The target is an organic solvent tolerance-like N-terminal domain-containing protein from Bacillota.

Target sequence: MPGVVIASPFPFPDHEATTNVVVYQEQDTEDQGPISTVLYDGPAIYDEKAKIVYNKDSKQISLSGMLIIHGDVQALEGKTAFQGFVLIGEEKKQIYTVRKPKLLGVIYSTEIDLL

Starting minibinder: MSEEERREVARKLKEFLRLLEEYRDVAAGVGGGLSEEERERELRELERRPAAVIESVANRRARIQFWLLIPKVISQ

The predicted pose of the binder on its target:
Amino acid sequence: MPGVVIASPFPFPDHEATTNVVVYQEQDTEDQGPISTVLYDGPAIYDEKAKIVYNKDSKQISLSGMLIIHGDVQALEGKTAFQGFVLIGEEKKQIYTVRKPKLLGVIYSTEIDLL
Amino acid sequence: MSEEERREVARKLKEFLRLLEEYRDVAAGVGGGLSEEERERELRELERRPAAVIESVANRRARIQFWLLIPKVISQ
């Protein structure tokens, strides 16, 4: 049904998104070193809570925190961003996994687990 | 966070989850008996009230955890 707004989604707490981040992907080159592509540059909710999770091989993975970004960072692909990183201040963090929870069929946010 | 603060957050979490469950039920049309206009009005209220509960929580990390629950409780 084009043009129909069913219901307003829950508001996203933009006032909690107080950390500026750059989400990017690196690709190695043969002779020019790594090339970086910026996927998102802007505010995020940064939860610096260390967490231990287990992968499918039962190996322990130590996460340093998580980012929550309003909406859909479309260039950041599904469950795993190959060679994906986040710059927070001067710290480079590697992306472990990406989740895009939906609210009433619309992607509400992009959640990024950080190593 | 003090033990008193933890109990207050836990109480607010209970109310918050109840409001989200009600939103989910109304959005799905559970029970029926509401006109489309009545349902839309109720859904707007059930968007506002859970947000108000979150904003009443002083601890920021706790507020973030409440916000993370919204899509998980209401997911389609």

Every structure and effect described here comes from a prediction model, with no binding measured.

Candidate 1 makes the substitutions R60->E/I64->V in the starting design, and computed binding goes down sharply. On the binder's third helix, R60 originally forms a salt bridge and a backbone hydrogen bond with target E16, while I64 rests against target I45. The variant has no reliable placement on the target. Charge repulsion is a plausible cause, though the shorter valine may contribute. The starting design remains the running best.

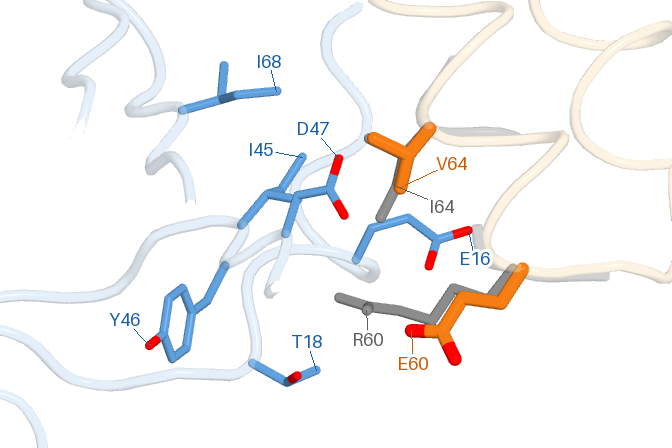
R60->E/I64->V near target E16 and I45, with old side chains in gray, new ones in orange and target residues in blue. The close-ups each come from a single predicted structure, whose polar contacts are dashed; a bond that most other predictions lack is treated as absent in the text.

Candidate 2 carries R61->Y/I64->Y, and computed binding again goes far down. Binder R61 pairs with target D47 in the running best, a salt bridge that neutral tyrosine cannot make, and a ring at position 64 may crowd target I45. The model finds no convincing complex, so neither explanation can be checked against new contacts.

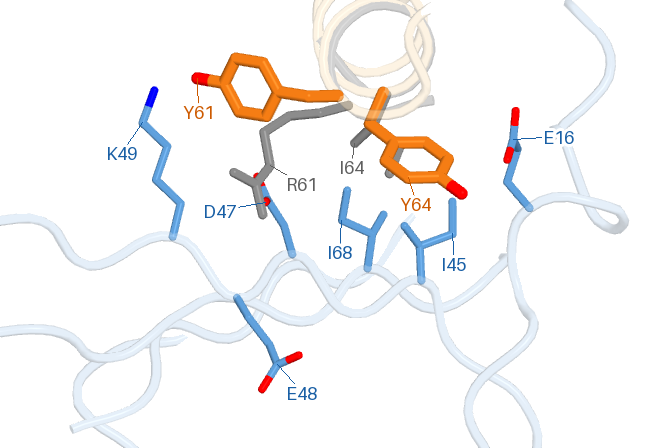
R61->Y/I64->Y laid onto the earlier design's pose, near target I45, D47 and K49.

With Y23->S in candidate 3, computed binding goes down steeply. Y23 reaches from the binder's first helix to target F10 and L104, and with serine there the docking becomes uncertain. So small a side chain probably cannot cover these hydrophobic loop residues.

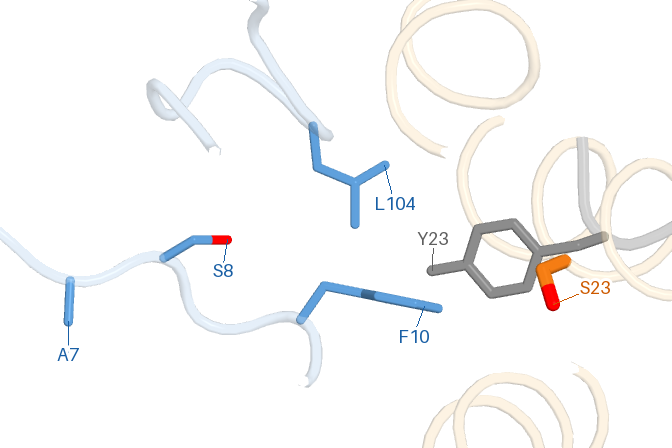
Y23->S beside target F10 and L104.

Candidate 4 tries E55->L, and computed binding goes down. E55, on the binder's second helix, hydrogen-bonds to target H15 while lying near the like charge of target E16. Leucine only grazes that histidine, and binder P50 loses touch with target F10. The polar contact seems to be worth more than any relief from repulsion.

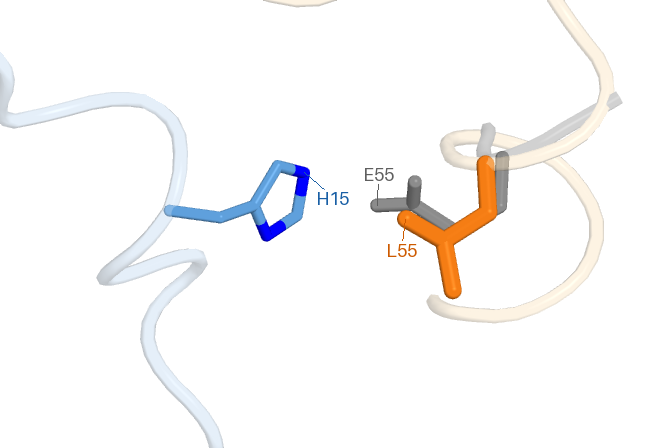
E55->L next to target H15.

Candidate 5 has R60->N alone, which sends computed binding far down. No dependable complex is predicted. Asparagine is short and neutral, so losing the arginine's reach and charge near target E16 appears to be damaging even without added repulsion.

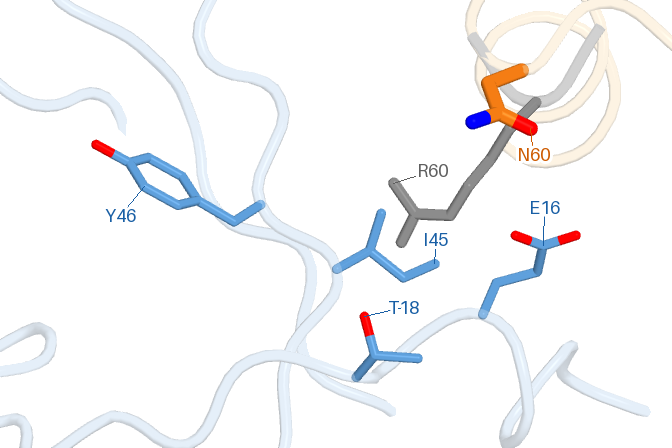
R60->N near target E16 and Y46.

In candidate 6, E47->D/L68->F, computed binding goes down. Binder E47 lies against target S8 and F10, whereas the shorter aspartate keeps only F10. At binder position 68, phenylalanine retains the leucine's contacts with target M66 and I68 but loses E111. Either loss could be responsible.

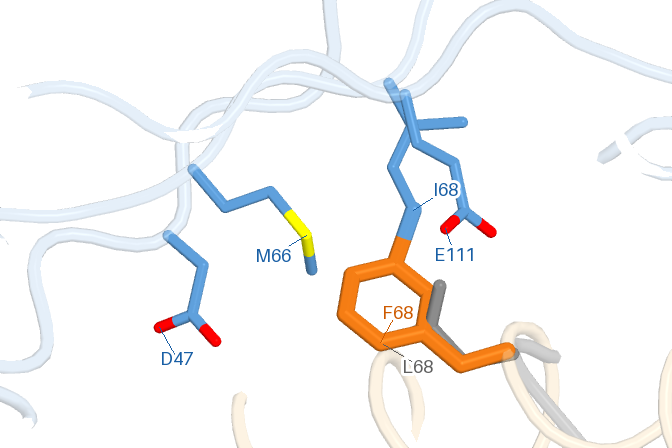
L68->F among target M66, I68 and E111.

Candidate 7 combines W67->L/I70->L, and computed binding goes down. On the binder's third helix, position 67 gives up target P11, keeps P13 and gains F12, I68 and Y108. Position 70 keeps target L103 but trades F10 for Y108. The whole binder shifts, bringing its A51 and I54 against target P11 while its Y23 and E47 leave target F10. Uncovering that phenylalanine may be the cost, but the pair does not show which substitution is to blame.

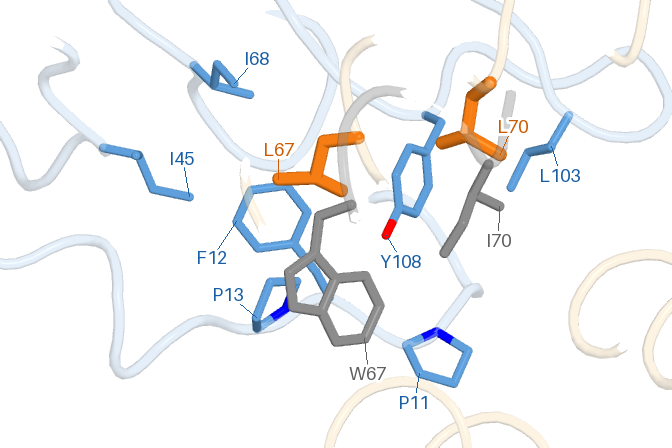
W67->L/I70->L with target P11, F12, P13, I68, L103 and Y108.

For candidate 8, L46->H/E47->D, computed binding also goes down. Binder L46 only brushes target F10, and histidine makes no lasting contact. Aspartate at position 47 touches target F10 and P11 in place of S8 and F10. Both candidates containing this aspartate fare worse, which hints that the longer glutamate fits better, though neither tests it alone.

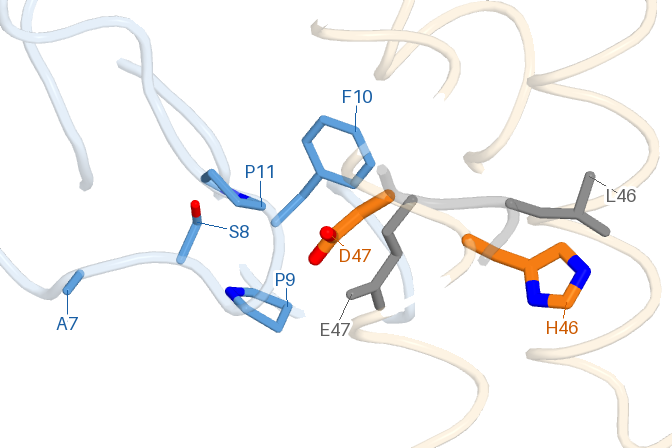
L46->H/E47->D along target S8, F10 and P11.

Candidate 9 introduces Y23->M, and computed binding goes down a long way. The model cannot settle on a binding arrangement. Methionine is hydrophobic but flexible, which suggests that the surface around target F10 and L104 favors the broad, rigid ring of tyrosine.

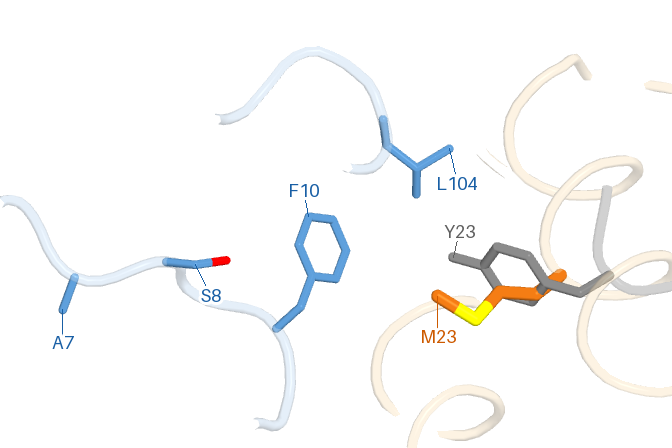
Y23->M beside target F10 and L104.

Candidate 10 brings P50->I/A51->M, and computed binding goes up sharply. On the binder's second helix, isoleucine keeps the proline's contact with target F10, and methionine reaches target P11 where alanine had no stable partner. Binder E47 also gains P11, although binder L20 leaves F10 and binder Y23 leaves target L104. Larger nonpolar side chains probably cover this loop better, and replacing proline may steady the helix. Their contributions cannot be separated, and both are carried forward in the new running best.

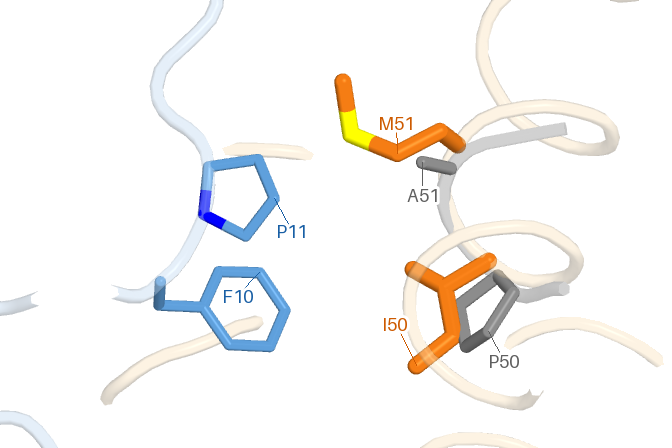
P50->I/A51->M against target F10 and P11.

Candidate 11 adds I54->R, and computed binding stays about level. Where isoleucine had no consistent contact, arginine lies on target P13 and forms a salt bridge with E16. Binder R60, however, loses its own bonds to E16, so one arginine seems simply to take over from another. The substitution is not kept.

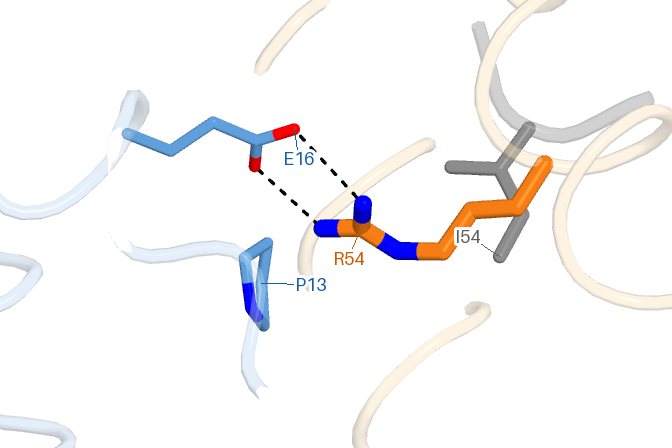
I54->R near target P13 and E16.

With R61->V in candidate 12, computed binding goes down heavily. In the running best, binder R61 pairs with target D47, hydrogen-bonds to the backbone of E48 and leans on K49. Valine does none of this, and binder W67 and L68 lose target P11 and E111, respectively. This position appears to need a long, positively charged side chain.

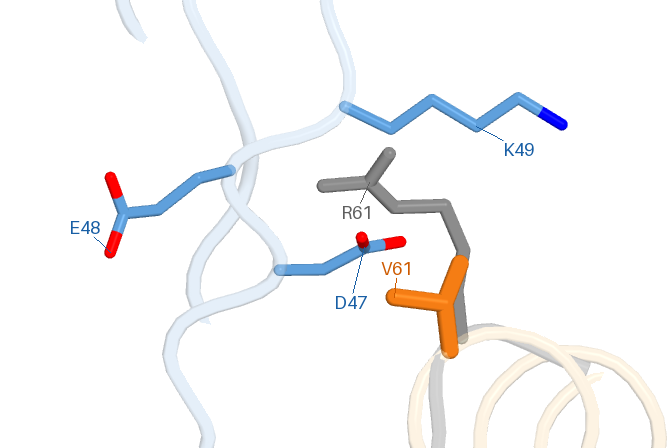
R61->V opposite target D47, E48 and K49.

Candidate 13 tests A28->K, leaving computed binding essentially unchanged. Alanine on the binder's first helix has no regular contact with the target, and lysine merely skims target L104. The position is probably too peripheral to matter much, and alanine stays.

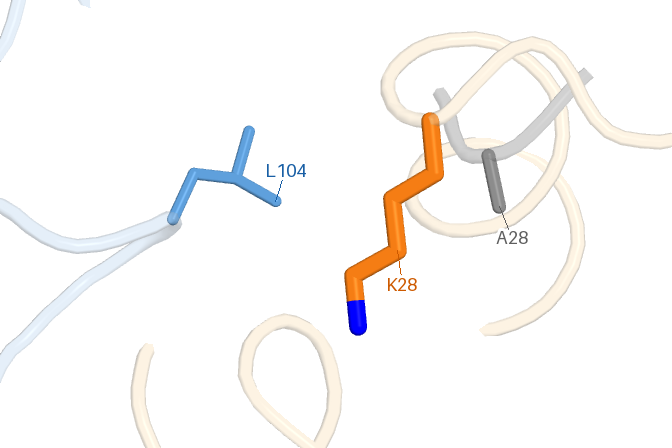
A28->K near target L104.

Candidate 14 makes W67->L by itself, and computed binding goes up. Tryptophan lies across target P11, F12 and P13. Leucine gives up P11 but adds target I68 and Y108, perhaps fitting better between loop and strand, and the gain comes despite binder R60 losing its hydrogen bond to the backbone of target E16. Candidate 7 included this leucine too, but it also changed position 70 and lacked binder I50 and M51, so context evidently matters. This candidate becomes the running best.

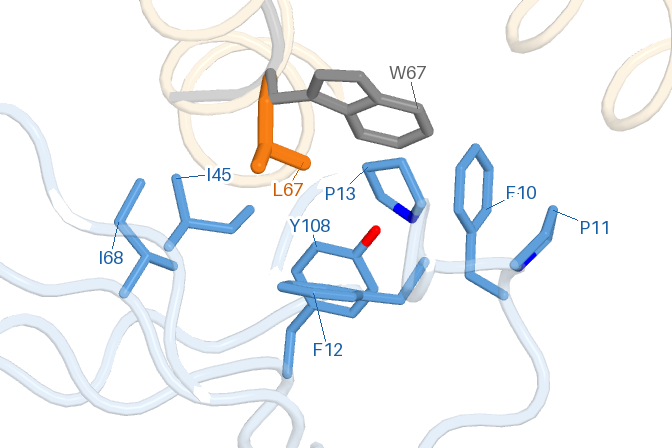
W67->L among target P11, F12, P13, I68 and Y108.

In candidate 15, I64->Y/L67->M, computed binding goes down sharply. Tyrosine keeps the isoleucine's contacts with target I45 and D47 and adds E16, while methionine exchanges target Y108 for I45. Further along the helix, binder S75 loses its hydrogen bond to the backbone of target L104. Extra bulk at position 64 may unseat the helix, as it might in candidate 2, but tyrosine is never tried alone.

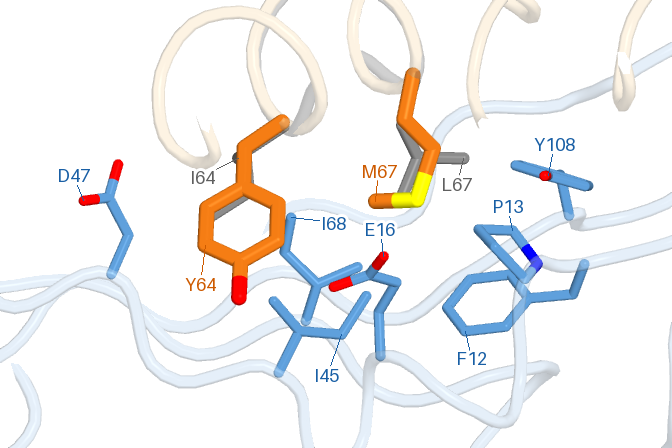
I64->Y/L67->M with target E16, I45, D47 and Y108.

Candidate 16 pairs R60->Y/S75->W, and computed binding goes far down. In the running best, binder R60 bridges to target E16 and bonds to the backbone of Y46, while binder S75 bonds to the backbone of target K102 and L104. The variant yields no trustworthy complex. Losing the arginine could be enough, given candidate 5, so the effect of tryptophan remains unclear.

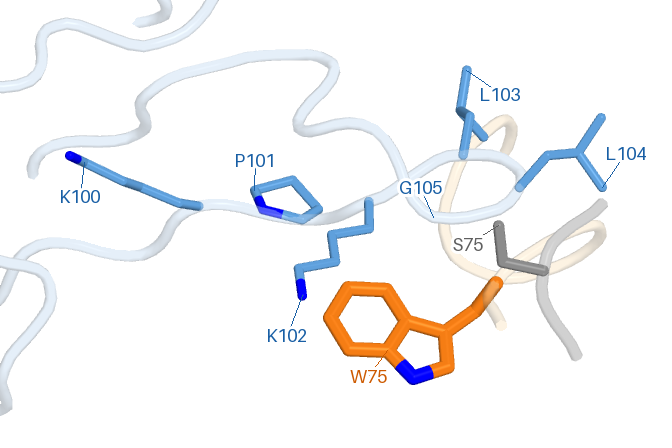
S75->W beside target K102, L103 and L104.

With I74->T in candidate 17, computed binding goes down. Near the end of the binder's third helix, I74 nestles among target F10, L103 and L104. Threonine hardly reaches the leucines, and neighboring binder S75 loses its hydrogen bonds to the target backbone. New contacts from binder Y23 and A27 to target L104 do not make up the difference, suggesting that this site needs a larger nonpolar residue.

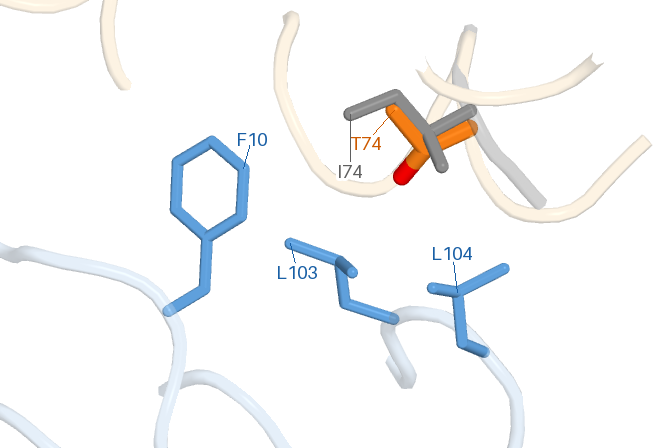
I74->T facing target F10, L103 and L104.

Candidate 18 carries E55->Y, and computed binding holds roughly steady. Tyrosine rests against target H15 in place of the glutamate's hydrogen bond and removes the like charge near target E16. Unlike leucine in candidate 4, it stays engaged with the histidine, which may explain why it is tolerated. The running best keeps glutamate.

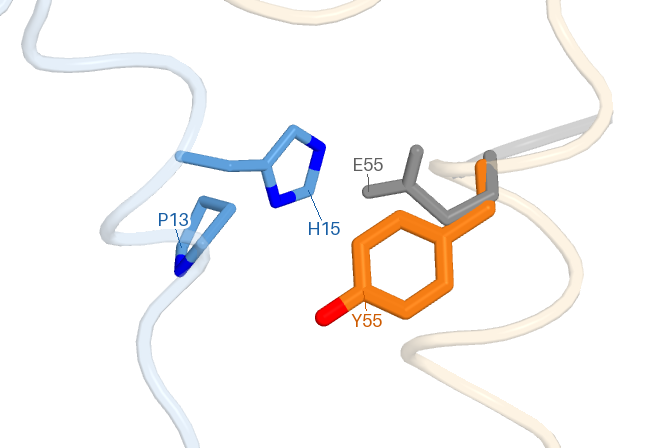
E55->Y near target P13 and H15.

Candidate 19 applies Y23->S to the running best, and computed binding goes down steeply. Serine scarcely meets target F10, against which the tyrosine sits, and binder S75 loses its bond to the backbone of target L104. The ring appears to remain important even with the improvements elsewhere.

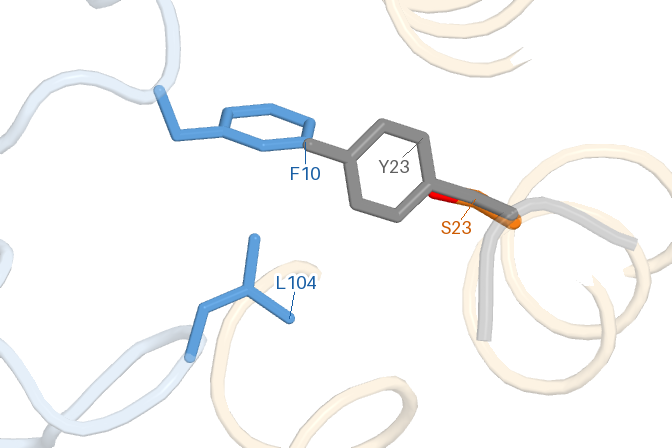
Y23->S with target F10 and L104.

The best design overall is candidate 14, which carries P50->I/A51->M/W67->L and has far better predicted binding than the start.

Final sequence: MSEEERREVARKLKEFLRLLEEYRDVAAGVGGGLSEEERERELRELERRIMAVIESVANRRARIQFLLLIPKVISQ

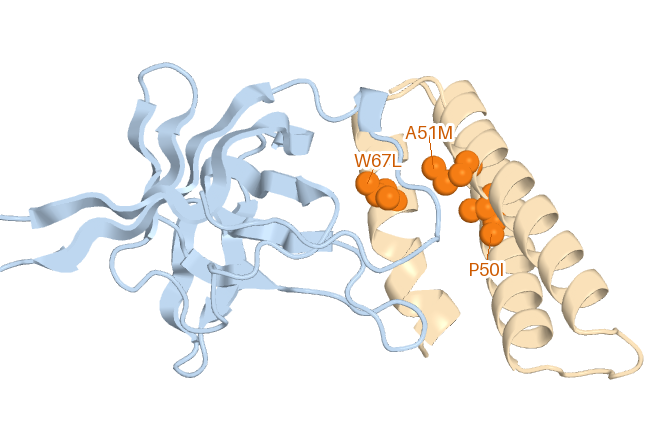
The whole final complex, with the target in pale blue, the binder in pale orange and the side chains of P50->I/A51->M/W67->L as orange spheres.

Against this target, the predictions favor broad nonpolar coverage of the loop from F10 to P13. Binder Y23, I50, I70 and I74 surround target F10, with an aromatic ring preferred at 23 and a sizable aliphatic side chain at 74. Binder M51 covers target P11 and P13, binder L67 spans from that loop to target I68 and Y108, and binder L68 lies on target M66 and I68.

They also favor arginines at binder positions 60 and 61, facing target E16 and D47, with binder R63 joining the pairing at E16. Position 55 does best with a side chain that engages target H15, whether by hydrogen bond or ring contact, and binder S75 supplies hydrogen bonds to the target backbone. The changes to avoid in these models are replacing binder R60 or R61, removing the ring at 23 and putting a small polar residue at 74. Tyrosine at 64 and aspartate at 47 also look unfavorable, though the evidence comes only from paired substitutions.